Antibody mutations against a MerR family regulator

The target is a MerR family transcriptional regulator from Sporosarcina.

Target sequence: MGKDKLRIGELADIAGVSKRTIDYYTNLNLLKPSRSDTGYRLFELSDVEQLDKISHLKGKGFSLEEINEKLAFPDTSEQVLEKALLVKSNLQELLVLLKRAERENSSIKESITHDTLPVIQALLQLLV

Starting antibody Fv, numbered sequentially along each chain: VH: QVQLVQSGAEVKKPGASVKVSCKASGYDINTQLIHWVRQAPGQGLEWMGRIYPKYAVTKYAPRLQDRVTMTRDTSTSTVYMELSSLRSEDTAVYYCARLGLTSEDPEENKAYWGQGTTVTVSS VL: DVVMTQSPLSLPVTLGQPASISCKSSQSVQDVMGENLLNWFQQRPGQSPRRLIYKASNRDSGVPDRFSGSGSGTDFTLKISRVEAEDVGVYYCMQYGFIPHTFGQGTRLEIK

All structures and outcomes here are computed predictions, and real binding may differ.

1. Problem: What does light V32D, in CDR-L1, do to the starting design? Solution: Predicted affinity holds about steady, so the start remains the running best. Valine rests against target T21, Y24, Y25 and K58. Aspartate gives up T21 but keeps Y24, hydrogen-bonds to Y25 and forms a salt bridge with K58. The polar gains may simply offset the lost nonpolar contact.

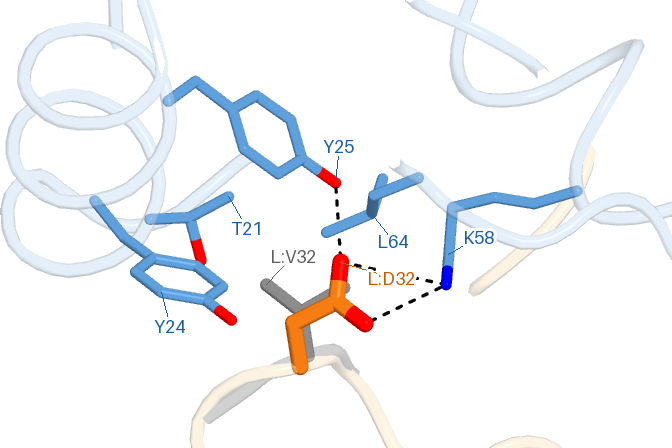
Light V32D beside target T21, Y24, Y25 and K58, with the old side chain gray, the new one orange and target residues blue. Only one of the repeated predictions is pictured each time, with dashes for its possible hydrogen bonds; the text goes by what most predictions agree on, which may be fewer bonds.

2. Problem: How does heavy Y52N in CDR-H2 fare with light M33H in CDR-L1? Solution: The mutant ranks far lower. In the running best, the tyrosine covers target D13 and I14, and the methionine lies along target R20, T21 and Y24. More polar replacements may weaken both patches, but the mutant cannot be placed reliably, so its contacts are unknown.

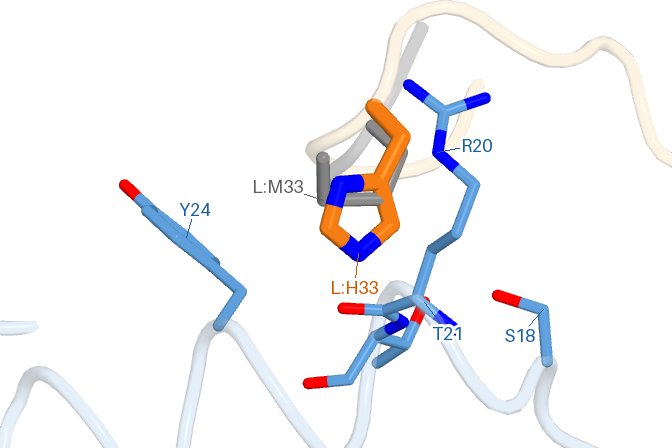
Light M33H, overlaid on the earlier pose, near target R20, T21 and Y24.

3. Problem: What follows from heavy L33Y in CDR-H1 plus light G97R in CDR-L3? Solution: Predicted affinity decreases sharply. The leucine originally meets target D13, while the glycine grazes target S55. Both replacements add bulk, so crowding is plausible, though the resulting complex is too uncertain to show it.

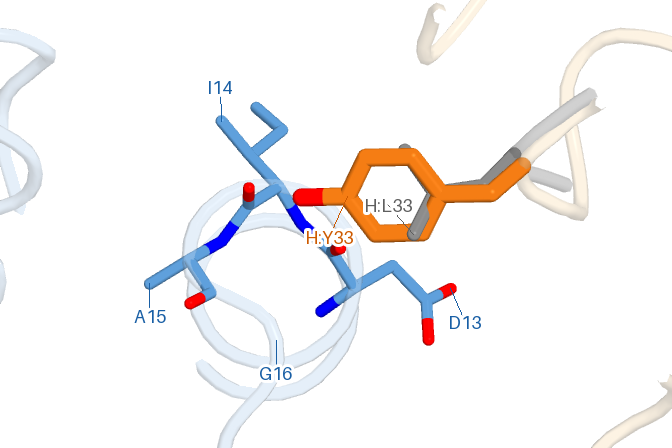
Heavy L33Y, overlaid on the earlier pose, beside target D13 through G16.

4. Problem: What if heavy L33F is paired with heavy E104D in CDR-H3? Solution: This pair is predicted to diminish binding greatly, and no dependable pose emerges. A ring replaces the leucine next to target D13, and the acidic side chain brushing target R20 shortens. Together with mutant 3, this suggests little room for aromatics at heavy position 33, although neither mutant isolates that change.

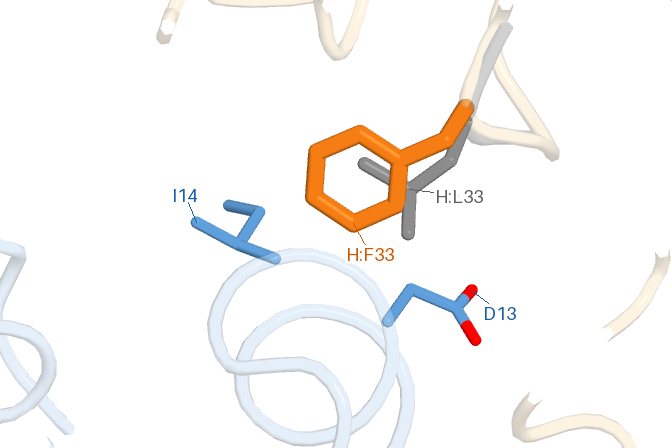
Heavy L33F with target D13 and I14.

5. Problem: Where do heavy T102V in CDR-H3 and light H101Y in CDR-L3 place the design? Solution: It ranks higher and becomes the running best. Valine retains threonine's contacts with target G16 and V17 but loses its hydrogen bond to D13. Light position 101 has no lasting target contact either way, and heavy E108 now lies near the similarly charged target D13. A nonpolar side chain may suit the target loop, but the contacts do not clearly explain the gain or which mutation supplies it.

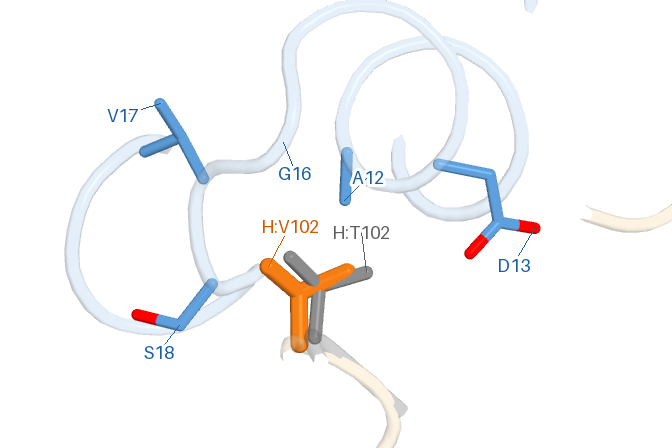
Heavy T102V near target D13, G16 and V17.

6. Problem: What is the effect of heavy K54G in CDR-H2? Solution: The ranking hardly moves, and lysine stays. Glycine removes the salt bridge to target E10 and offers no stable contact instead. That bridge may contribute little, as is common when water competes for the charges.

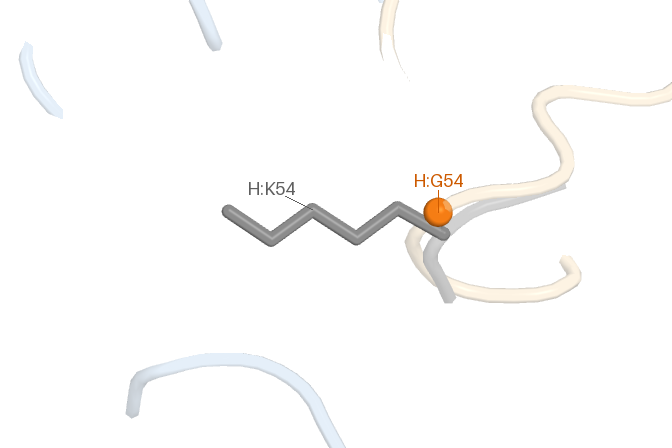
Heavy K54G, with the earlier binder overlaid on the new pose.

7. Problem: How do heavy Y55L in CDR-H2 and heavy V102I in CDR-H3 compare with the running best? Solution: Predicted affinity decreases. Tyrosine spans target D4, L6, E10, I14 and L45, whereas leucine only skims L6 and I14. Isoleucine keeps target G16 and V17 and adds A12, and heavy E108 no longer sits near target D13. Losing the broad aromatic contact probably outweighs these apparent benefits, though the mutations are not tested separately.

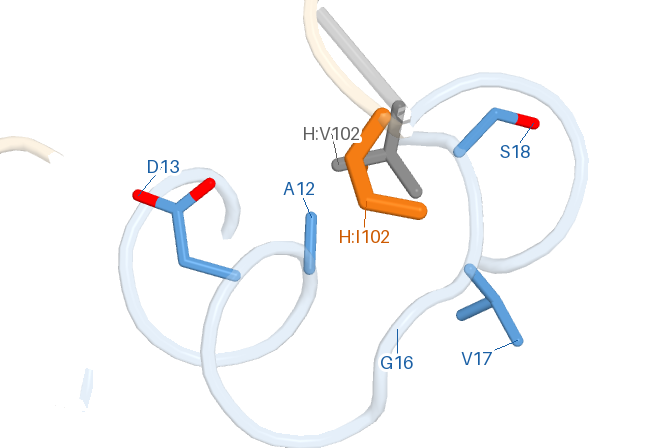
Heavy V102I beside target A12, G16 and V17.

8. Problem: What happens when CDR-H2 takes both heavy K54Y and heavy V57L? Solution: The design ranks much lower. The salt bridge to target E10 disappears, and valine's close fit against target I14 becomes leucine's glancing contact with I14 and L45. Since mutant 6 tolerates losing the bridge, the likelier causes are leucine's different shape, tyrosine's bulk or both.

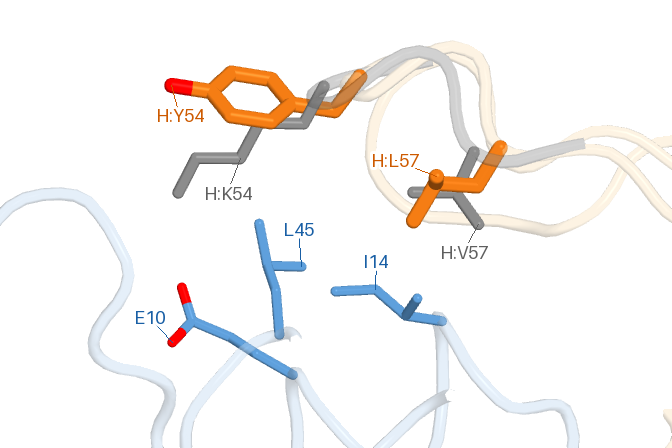
Heavy V57L and K54Y with target E10, I14 and L45.

9. Problem: Does light I99L, in CDR-L3, change anything? Solution: It is predicted to boost binding and joins the running best. Isoleucine makes no consistent target contact, while leucine just reaches target D52. Heavy K59 also gains a salt bridge to target E49, so the altered branching may help indirectly, by adjusting how neighboring residues meet the target.

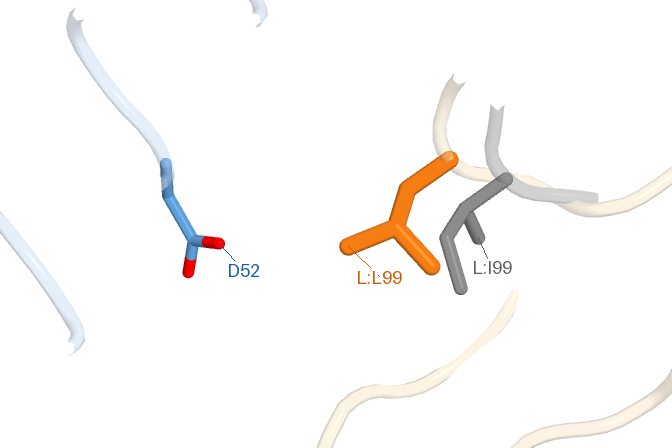
Light I99L next to target D52.

10. Problem: What comes of light Q30D in CDR-L1 with light F98H in CDR-L3? Solution: The mutant ranks lower. Glutamine's backbone hydrogen bond to target K58 fades to a faint contact, and histidine meets target G59 more loosely than phenylalanine does. The bridge from heavy K59 to target E49 also goes. These losses may add up.

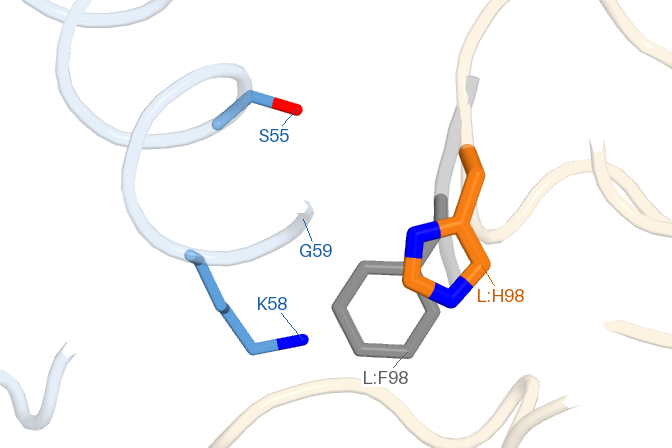
Light F98H near target S55, K58 and G59.

11. Problem: How does the design respond to light E35D in CDR-L1? Solution: Predicted affinity is essentially unchanged, and glutamate is retained. Either acid forms a salt bridge with target R20, suggesting that the flexible arginine accommodates both lengths. An added contact between heavy L33 and target D13 brings no evident advantage.

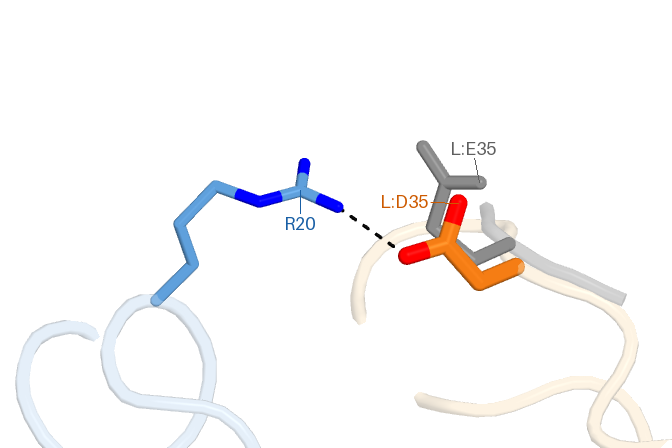
Light E35D with target R20.

12. Problem: What do heavy Y55A in CDR-H2 and light F98M in CDR-L3 do together? Solution: They are predicted to diminish binding substantially. Alanine loses tyrosine's hold on target D4, L6, E10, I14 and L45. Methionine preserves the contact with target G59, and heavy L33 settles against target D13, so the missing tyrosine ring is the more likely cause.

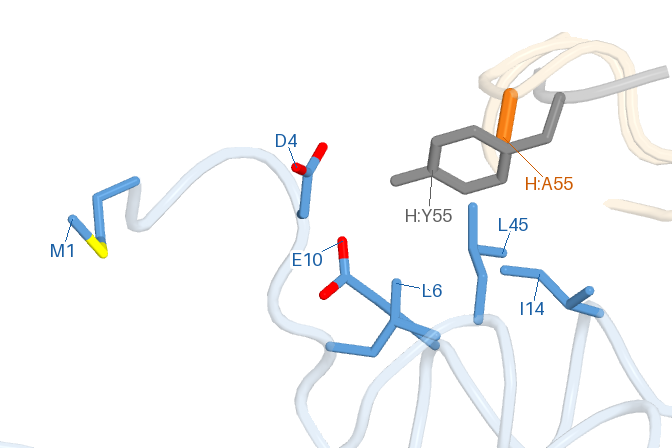
Heavy Y55A among target D4, L6, E10, I14 and L45.

13. Problem: Where does heavy Y52H in CDR-H2, combined with light F98N in CDR-L3, rank? Solution: It ranks lower than the running best. Histidine still lies against target D13 and I14, but asparagine loses target G59. Heavy Y55 also stops packing against target E10, and heavy K59 loses its bridge to target E49. The smaller, more polar pair may loosen the surrounding interface.

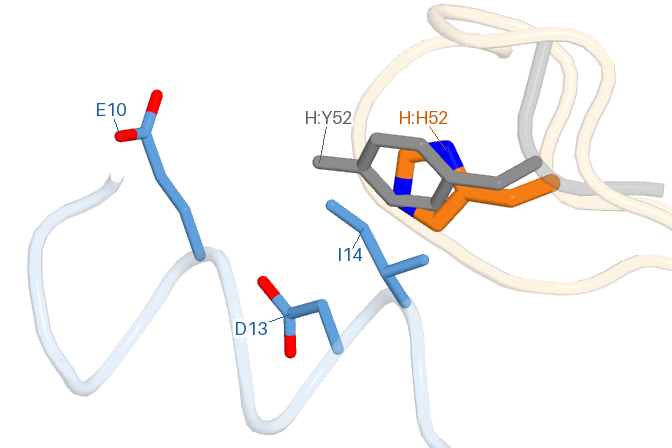
Heavy Y52H beside target E10, D13 and I14.

14. Problem: What results from heavy L33N in CDR-H1 and light Y96F in CDR-L3? Solution: Predicted affinity increases, and both mutations enter the running best. Leucine only brushes target D13, I14 and G16, whereas asparagine hydrogen-bonds to the backbone of D13 and I14. Neither ring at light position 96 steadily touches the target, but the backbone of adjacent light G97 gains a hydrogen bond to target S55. A compact amide seems well suited to the target's exposed backbone, though either mutation could contribute.

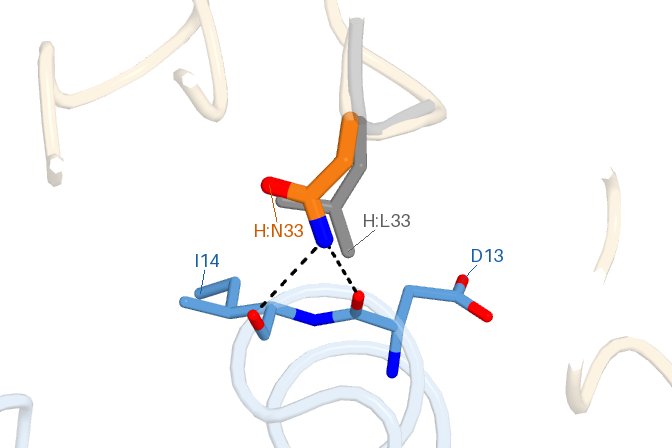
Heavy L33N near target D13 and I14, with the earlier binder overlaid on the new pose.

15. Problem: How do heavy Y52R and heavy A56G, both in CDR-H2, affect the design? Solution: It ranks far lower, with no trustworthy placement on the target. A flexible, charged side chain replaces the ring covering target D13 and I14. The alanine has no persistent target contact, but glycine could loosen the loop, so the cause remains open.

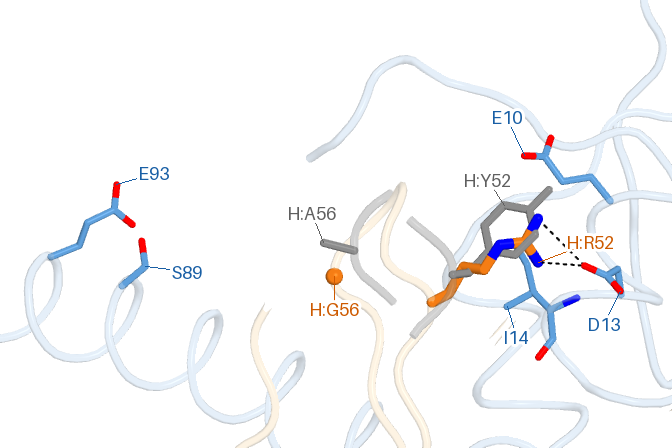
Heavy Y52R and A56G with target E10, D13, I14, S89 and E93.

16. Problem: What if CDR-L1 carries light V32H and light M33T? Solution: The mutant ranks about level, so the running best stands. Histidine trades valine's contact with target T21 for L64 and hydrogen-bonds to Y25. Threonine keeps methionine's contacts with target R20, T21 and Y24, adding a backbone hydrogen bond to R20. Light Q30 and D31 gain hydrogen bonds to target K58 and T21, respectively, and heavy V102 reaches target S18. The cost of stripping water from polar groups may cancel these gains.

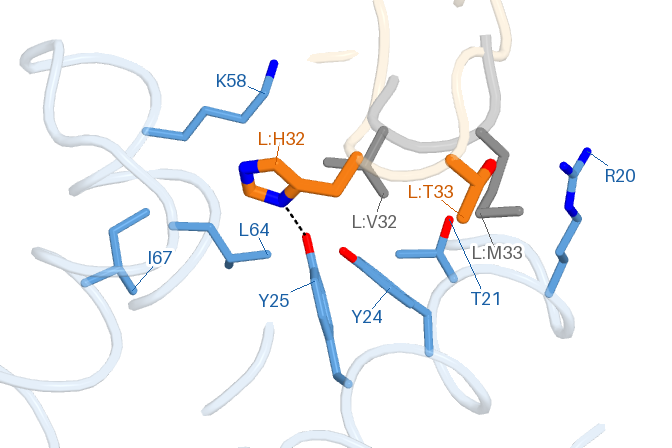
Light V32H and M33T beside target R20, T21, Y24, Y25, K58 and L64.

The overall best is mutant 14, which ranks far higher than the start and has a confidently modelled interface. It carries heavy L33N and T102V with light Y96F, I99L and H101Y.

Final sequence: VH: QVQLVQSGAEVKKPGASVKVSCKASGYDINTQNIHWVRQAPGQGLEWMGRIYPKYAVTKYAPRLQDRVTMTRDTSTSTVYMELSSLRSEDTAVYYCARLGLVSEDPEENKAYWGQGTTVTVSS VL: DVVMTQSPLSLPVTLGQPASISCKSSQSVQDVMGENLLNWFQQRPGQSPRRLIYKASNRDSGVPDRFSGSGSGTDFTLKISRVEAEDVGVYYCMQFGFLPYTFGQGTRLEIK

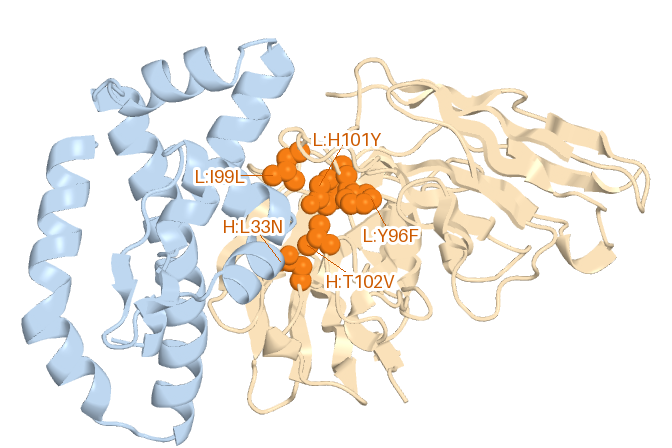
The final complex, with the target pale blue, the binder pale orange and side chains that differ from the start as orange spheres.

The predictions favor a binder that surrounds target I14 and its neighbors with tyrosines at heavy 52 and 55 and a compact valine at heavy 57. Heavy N33 and R50 supply hydrogen bonds to the target backbone from D13 to A15, while nonpolar heavy V102 covers target G16 and V17. Positive heavy K59 pairs with target E49 and D52, apparently helped by leucine at light 99. Light G97 offers its backbone to target S55, and light F98 lays a hydrophobic face over target G59.

There is more latitude at heavy 54 and in CDR-L1, where light 32 accepts polar residues and light 35 takes either acid. The predictions disfavor designs that shrink heavy 55, replace the tyrosine at heavy 52, put aromatics at heavy 33, enlarge heavy 57 or light 97, or make light 98 polar. Each of these cautions comes from paired mutations, so the role of any single position remains an inference.